# A nanobody against a Bacilli integrase

The nanobody covers a patch of helix and loop on an integrase from Bacilli, where a stretch from the first half of the chain lies beside the C-terminal end. The target sequence may represent just one domain of the protein.

Target sequence: MRIQMRLSKEARVVLEELKLEYLKKGEDKTSGVIVDEIFKHFSSNFQKVDWKSVQSAPKFNEILADYTSVNPTTLNLSNSTISTMSYIRDHFNYILDMKRTVYRSFVIRLVLKAYKLEKEGTDIYL

Starting nanobody: DVQLQASGGGSVQAGGSLRLSCVASQNLDINTIVGWYRQVPGSQRERVALINNGTIFYAGSVEGRFTISRDNAKNSIYLQMNNLKPEDSAVYYCRAVDSKSYWGQGTQVTVSS

Structure prediction before any mutation:
Amino acid sequence: MRIQMRLSKEARVVLEELKLEYLKKGEDKTSGVIVDEIFKHFSSNFQKVDWKSVQSAPKFNEILADYTSVNPTTLNLSNSTISTMSYIRDHFNYILDMKRTVYRSFVIRLVLKAYKLEKEGTDIYL
Amino acid sequence: DVQLQASGGGSVQAGGSLRLSCVASQNLDINTIVGWYRQVPGSQRERVALINNGTIFYAGSVEGRFTISRDNAKNSIYLQMNNLKPEDSAVYYCRAVDSKSYWGQGTQVTVSS
């Protein structure tokens, strides 16, 4: 499924960094495939993540910025990623003190932040 | 209510090996996140190794020397610790994450130079 959204500068940087890492291993992955893989990583375990602590963590906080690029980011996502994104969004509505609609761009940004924290050894679990 | 029993700690000389074991009182879901953490008095508990959905993470200081594994049939989590260094001395705790975290009681590892 092709979707467009405005991501923070740092969220786009994270996706480009991951693409470069795979390219160095001989794998040419799109940003959409990378997002699919990250959402698959969290699909069975997202309820075990301490999302409040992830959201408040000072490291990688710029990923969460509401800054929009002039141009939207285009992602080709699997149907399973779209479904997982909806489940995580519903979960965020219950566990985070959100006073407004949780956008898909926020879900992706917070999930990317969680992935970066976990990768670097920060405890992100309840 | 899951209880975790850690064992296998002890004293060894630098360069030695130990194998830590952690047995759960109940079957762990295949999707349960499991790991080993360590703590030196006066410091925060740090992650040593973690298995999450088939992906394994190691602290940089132990990568290449330590190996985490799990045996679902035995409800057990293991940490093989090779080429031990004095800075590896700590209390090691196993962890299982489900709806909440369950922690082992800890097992002391002491590495002398």

Residues are numbered sequentially along each chain, with no antibody numbering scheme. On the target, H41, K48, E118 and K119 sit in helices, while S44, N45, G121, D123, Y125 and L126 sit in loops. All structures and binding effects here are predicted by computation, and none has been measured. Each step makes substitutions in the best design so far and is compared with it.

## CDR2 and the neighbouring loops

Step 1 makes N52I and F57L in CDR2. Binder N52 rests on target H41 and hydrogen-bonds to target H41, N45, E118 and Y125, while binder F57 lies against target H41, E118 and K119. Introduced together, the substitutions are a predicted improvement for binding, and both are carried forward. The isoleucine meets target H41, N45 and Y125, the leucine keeps only target E118, and binder R47 loses its packing against target G121. Nonpolar contact with the target's rings may be worth more than hydrogen bonds that compete with water, though either substitution could be responsible.

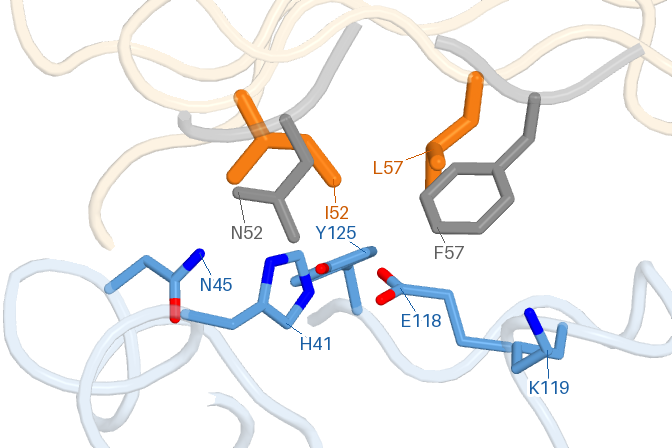
N52I and F57L, with old side chains in gray, new ones in orange, and target H41, N45, E118, K119 and Y125 in blue. Dashes in these pictures mark polar contacts in a single prediction; the text goes by what most predictions agree on, which may be fewer bonds.

Step 2 makes T32W in CDR1 and L57K in CDR2. The threonine grazes target K48, and the leucine leans on target E118. Predicted binding goes down sharply, and the pair is dropped. The model cannot place this variant reliably, so it is unclear whether the tryptophan's bulk or the lysine's charge is at fault.

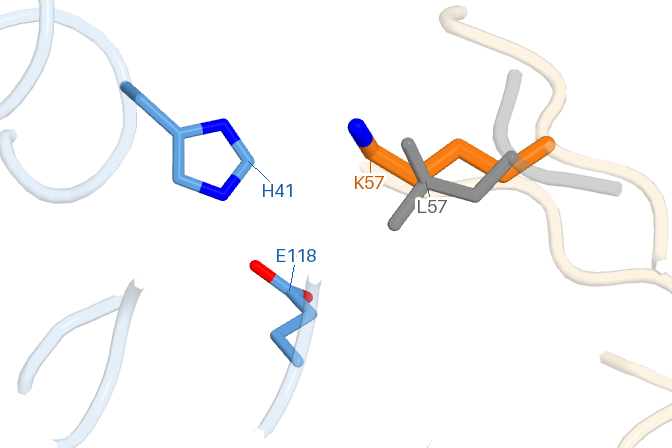
L57K beside target H41 and E118.

Step 3 makes N53T in CDR2 and R95W in CDR3. The asparagine hydrogen-bonds to target S44, while the arginine forms a salt bridge with target D123 and bonds to the backbone of target L126. Modelled binding deteriorates greatly versus the best design so far, and neither is kept. No dependable structure emerges, but tryptophan cannot replace the arginine's charge, which may account for part of the loss.

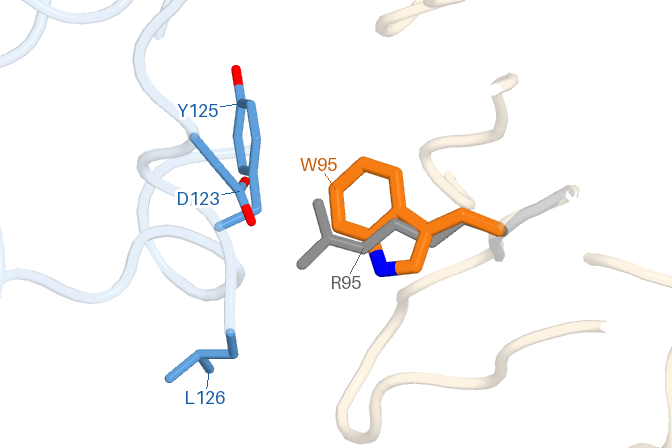
R95W laid onto the earlier design's pose, with target D123, Y125 and L126.

## CDR1 and CDR3 around target K48 and Y125

Step 4 makes V97I and D98E in CDR3. The valine sits against target Y125, and the aspartate just reaches target K48. The pair yields a binder predicted to be tighter, and both are carried forward. Binder I97 now contacts target K48 as well as Y125, while binder E98 remains marginal. Isoleucine's extra carbon plausibly fills space beside the lysine's aliphatic stem, although its effect is not isolated.

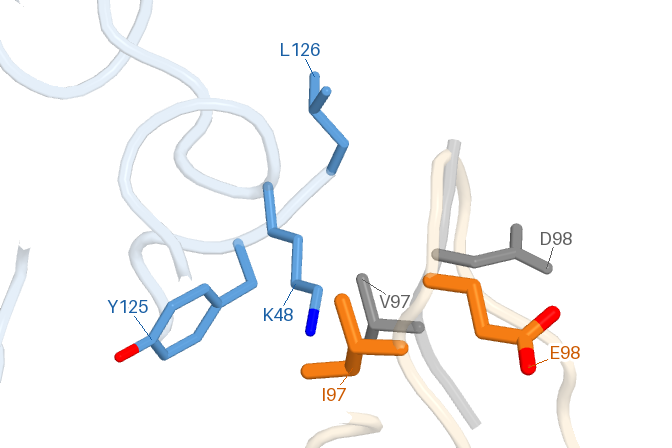
V97I and D98E with target K48, Y125 and L126.

Step 5 makes I33Y in CDR1 and K100P in CDR3. The isoleucine nestles among target N45, K48 and Y125, and the lysine brushes target L126. In their presence, computed binding appears greatly diminished, and they are set aside. The variant has no reliable placement. Tyrosine may be too large for the space, or proline may distort CDR3.

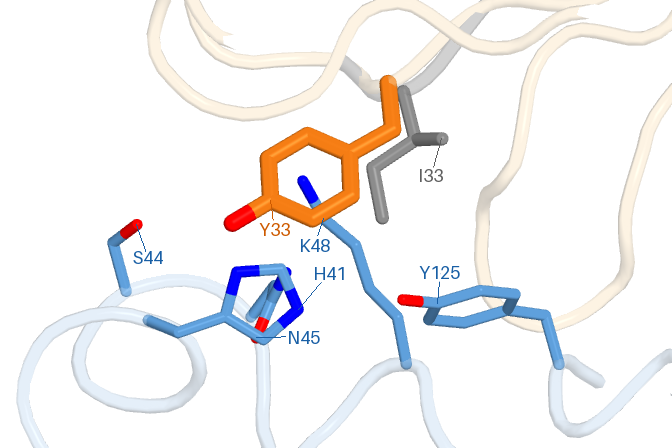
I33Y laid onto the earlier pose, with target N45, K48 and Y125 among the residues drawn.

Step 6 makes I33E and S99V, replacing the same isoleucine and a CDR3 serine that skims target L126. With these substitutions, expected binding goes down steeply, and neither is kept. The bound arrangement is uncertain, but putting a charge where a hydrocarbon was packed is probably costly, even with target K48 nearby.

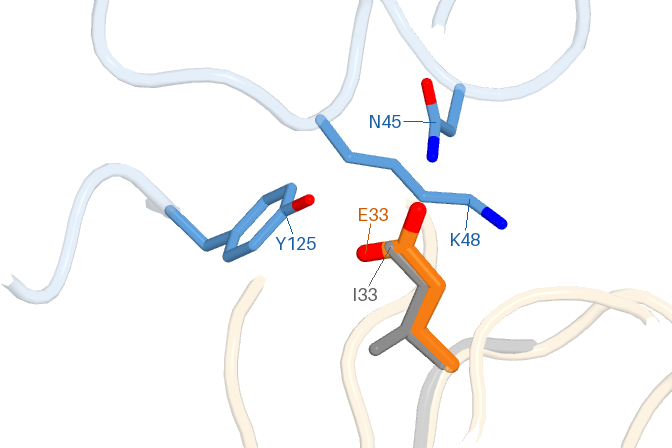
I33E laid onto the earlier pose, with target N45, K48 and Y125.

Step 7 makes I97V and S101E in CDR3. The isoleucine contacts target K48 and Y125, and the serine hydrogen-bonds through both backbone and side chain to the backbone of target L126. The pair is a large predicted setback and is discarded. No trustworthy pose results. Valine was compatible with a bound pose earlier, so suspicion leans toward the long, charged glutamate, without proof.

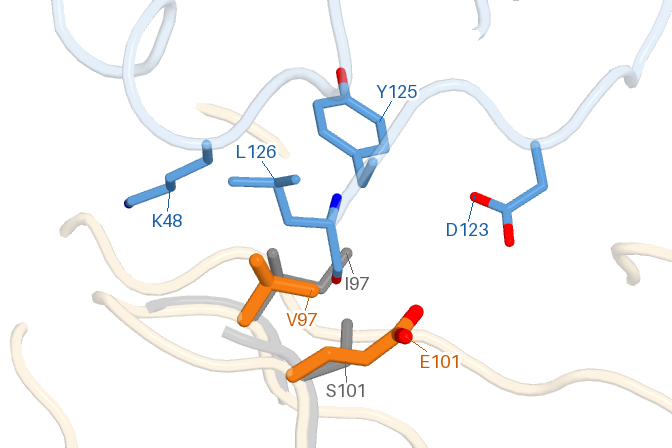
I97V and S101E laid onto the earlier pose, with target K48, D123, Y125 and L126.

Step 8 makes T32R and K100L, at residues in slight contact with target K48 and L126 respectively. Predicted binding falls a long way, and both are dropped. The model finds no convincing placement. Arginine might repel or crowd target K48, but the sparse original contacts do not explain so large a loss.

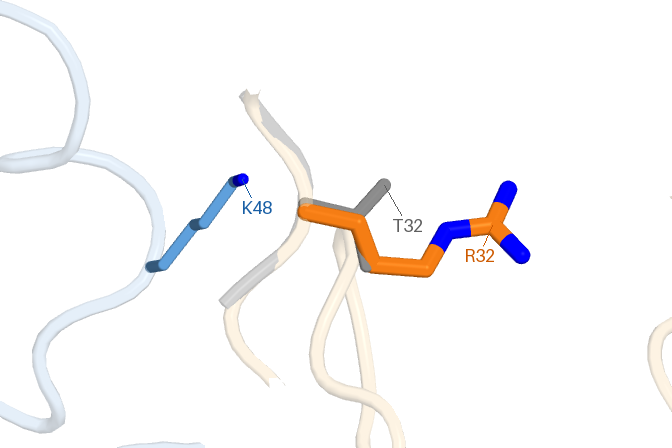
T32R near target K48.

## The CDR2 edge and the target's C-terminal stretch

Step 9 makes G54E alone, at a CDR2 position with no lasting target contact. Modelled binding improves over the best design so far, and the substitution is carried forward. The glutamate has no steady partner either, but binder R47 and T55 regain packing against target G121 and H41 respectively. The benefit may be indirect, with a less flexible residue than glycine settling the loop.

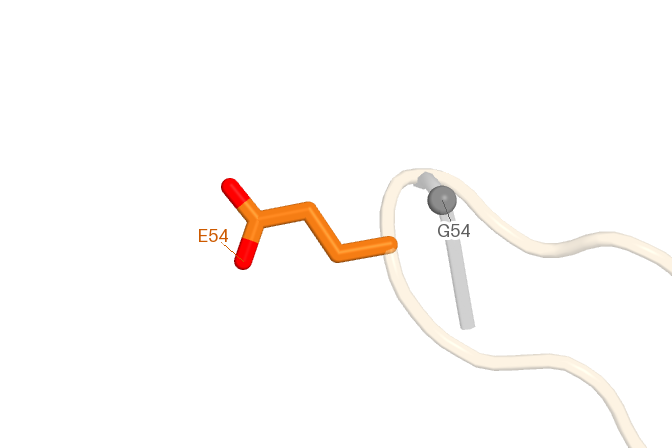
G54E, with no target residue close enough to be drawn.

Step 10 makes R95G alone. The arginine pairs with target D123 and now hydrogen-bonds to the backbone of target Y125 and L126. The substitution yields a much looser binder in the prediction and is not kept. The variant cannot be placed with confidence. The arginine probably anchors the target's tail, and glycine may also loosen the base of CDR3.

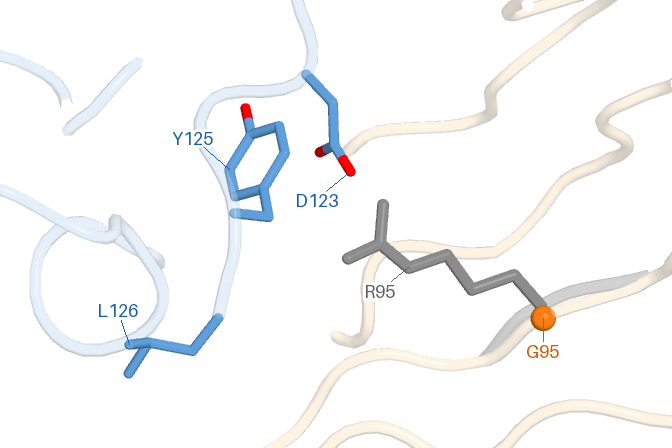
R95G laid onto the earlier pose, with target D123, Y125 and L126.

Step 11 makes L50N and L57V in CDR2, where the leucines lie against target Y125 and E118 respectively. With the pair present, predicted binding appears diminished, so both leucines stay. Binder N50 hardly reaches target Y125, binder V57 has no steady contact, and the packing regained in step 9 disappears. A polar side chain and a shorter one probably cover this surface less well.

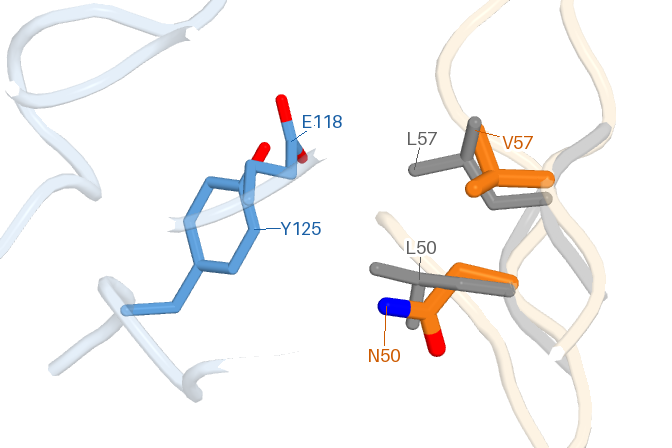
L50N and L57V with target E118 and Y125.

Step 12 makes I33D and R95H. The isoleucine touches target N45, K48 and Y125, and the arginine holds target D123 and the tail's backbone. If both are replaced this way, computed binding goes down heavily, and the variant is dropped. There is no reliable structure to inspect. Aspartate probably packs poorly, while histidine is shorter than arginine and mostly uncharged.

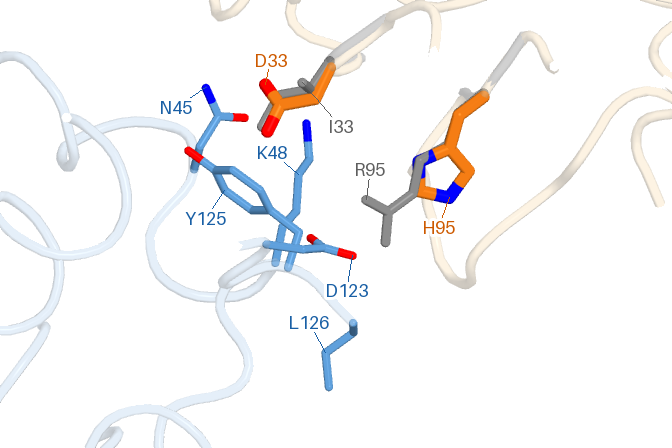
I33D and R95H laid onto the earlier pose, with target N45, K48, D123, Y125 and L126.

Step 13 makes D29S in CDR1 and S99K in CDR3. The aspartate has no persistent target contact, and the serine only brushes target L126. Together they are a neutral change for predicted binding and are not adopted. Binder S29 stays free of the target, and binder K99 grazes target Q47 and L126, suggesting that both positions are peripheral.

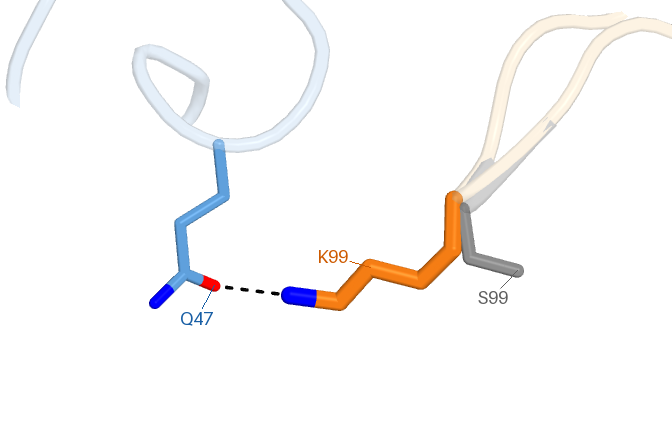
S99K near target Q47.

Step 14 makes I52A and R95I. The isoleucine being replaced rests on target H41 and Y125, and the arginine engages target D123, Y125 and L126. Expected binding drops sharply, and neither is kept. The model offers no dependable pose. Alanine has less surface to pack with and isoleucine cannot form a salt bridge, so both may contribute.

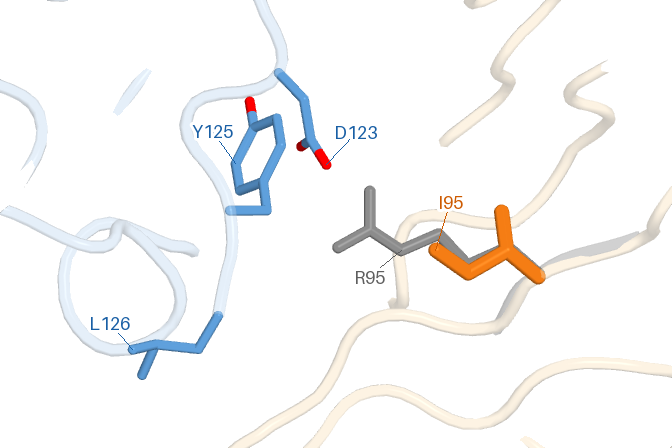
R95I laid onto the earlier pose, with target D123, Y125 and L126.

## The target surface from H41 to K48

Step 15 makes N53I and S101A. The asparagine hydrogen-bonds to target S44, and the serine to the backbone of target L126. Computed binding deteriorates greatly against the best design so far, and the pair is set aside. Both bonds give way to glancing contact. Binder Y37 gains packing and a hydrogen bond with target D123, and binder I52 reaches target N45, but these apparently cannot offset the lost polar contacts.

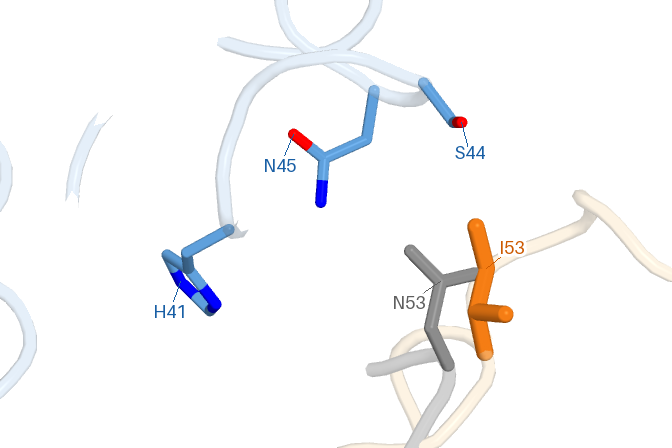
N53I with target H41, S44 and N45.

Step 16 makes N31E in CDR1 and E98W in CDR3. Binder N31 hydrogen-bonds through its backbone to target K48, which binder E98 scarcely touches. The pair yields a binder predicted to be about equivalent to the best design so far, and it is not adopted. Both contacts persist, and new hydrogen bonds link binder N53 to target N45 and the backbone of binder I97 to target K48. The tolerance may reflect how little either side chain touches the target.

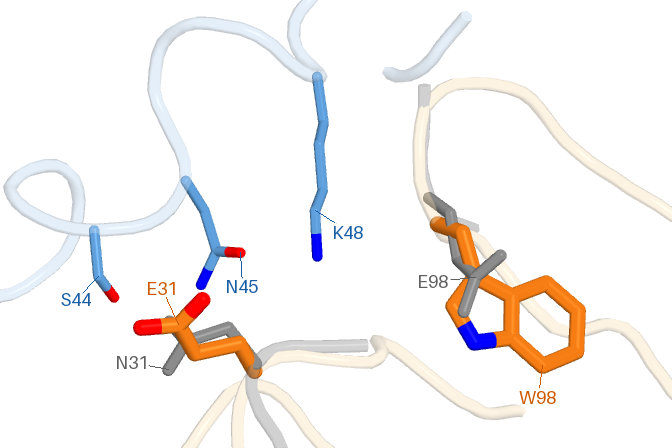
N31E and E98W with target S44, N45 and K48.

Step 17 makes I33S in CDR1 and T55S in CDR2. The isoleucine fits against target N45, K48 and Y125, and the threonine against target H41. With the serines present, modelled binding appears much diminished, and neither is kept. Binder S33 hydrogen-bonds to target K48, while binder S55 hardly meets target H41. Binder I52 shifts from target H41 to N45, binder N53 bonds to the backbone of target K40, and binder R47 leaves target G121. The new bonds seem a poor trade for the lost packing.

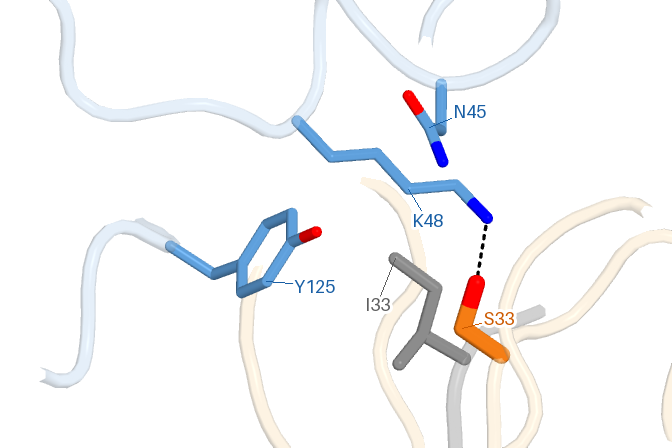
I33S with target N45, K48 and Y125.

Step 18 makes N31T and I52N. Binder N31 has its backbone bond to target K48, and binder I52 lies on target H41 and Y125. With these substitutions, predicted binding goes down, and both are dropped. Binder T31 keeps the bond and adds contact with target S44. Binder N52 rests on target H41 and hydrogen-bonds to target H41, N45 and Y125. Binder E54 gains a salt bridge to target K40 and binder T55 a bond to target H41, while binder R47 again leaves target G121. As in step 1, the design with isoleucine at 52 fares better, suggesting a nonpolar preference, though neither step isolates it.

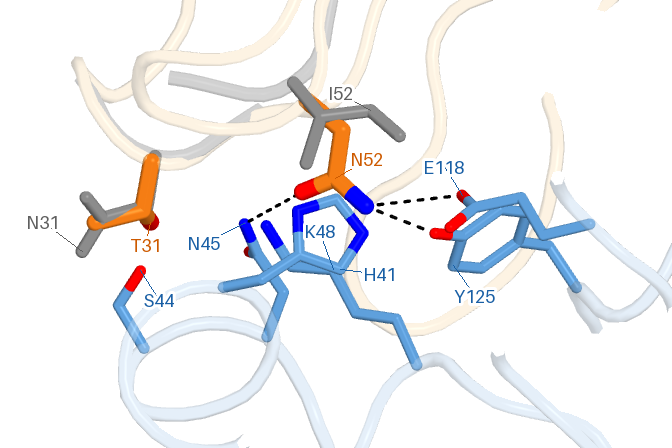
I52N and N31T with target H41, S44, N45, K48, E118 and Y125.

Step 19 makes N31D alone, at the residue whose backbone bonds to target K48. The substitution is a predicted setback for binding and is not kept. The aspartate retains that bond and adds a salt bridge to the same lysine, so the contacts do not explain the loss. Charge alone is also a doubtful explanation, since glutamate here is tolerated in step 16, albeit alongside E98W.

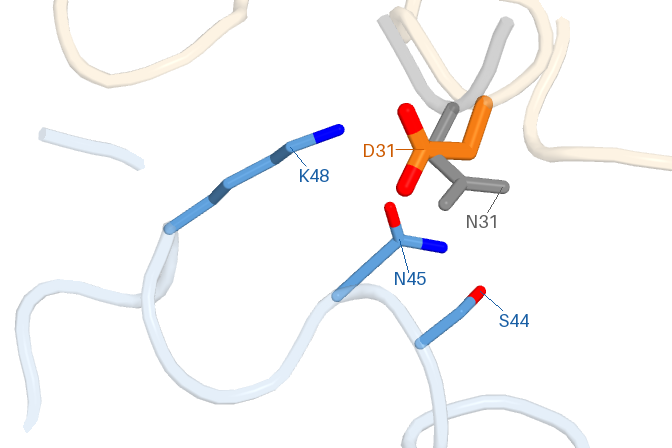
N31D with target S44, N45 and K48.

## The whole interface

The best design overall comes from step 9 and carries N52I, G54E, F57L, V97I and D98E. It is predicted to bind far better than the starting nanobody, with moderate confidence in the modelled interface.

Final sequence: DVQLQASGGGSVQAGGSLRLSCVASQNLDINTIVGWYRQVPGSQRERVALIINETILYAGSVEGRFTISRDNAKNSIYLQMNNLKPEDSAVYYCRAIESKSYWGQGTQVTVSS

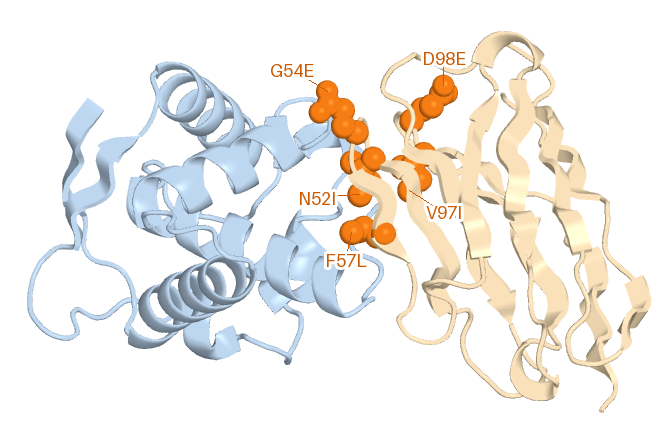
The final complex, with the target in pale blue, the binder in pale orange, and side chains that differ from the start as orange spheres.

The predictions favor medium-sized aliphatic side chains around target Y125, supplied by binder I33, L50, I52 and I97, with binder T55 and L57 covering target H41 and E118. They also favor specific polar contacts around that patch: binder R95 to target D123 and the tail's backbone, binder S101 to the backbone of target L126, and binder N53 to target S44. The backbone of binder N31 bonds to target K48, and framework R47 of the binder meets target E118 and G121. Single substitutions support arginine over glycine at binder position 95, glutamate over glycine at 54, and asparagine over aspartate at 31. The other preferences are inferred from paired changes.

On the binder, the predictions argue against replacing R95, putting polar, charged or aromatic residues at 33, shortening the packing side chains, or giving up the hydrogen bonds at 53 and 101. Bulky residues at 32 and replacements of K100 also warrant caution, while 29, 98 and 99 appear to allow some variation. An added hydrogen bond or salt bridge does not by itself promise better predicted binding on this surface, especially when packing is lost in exchange.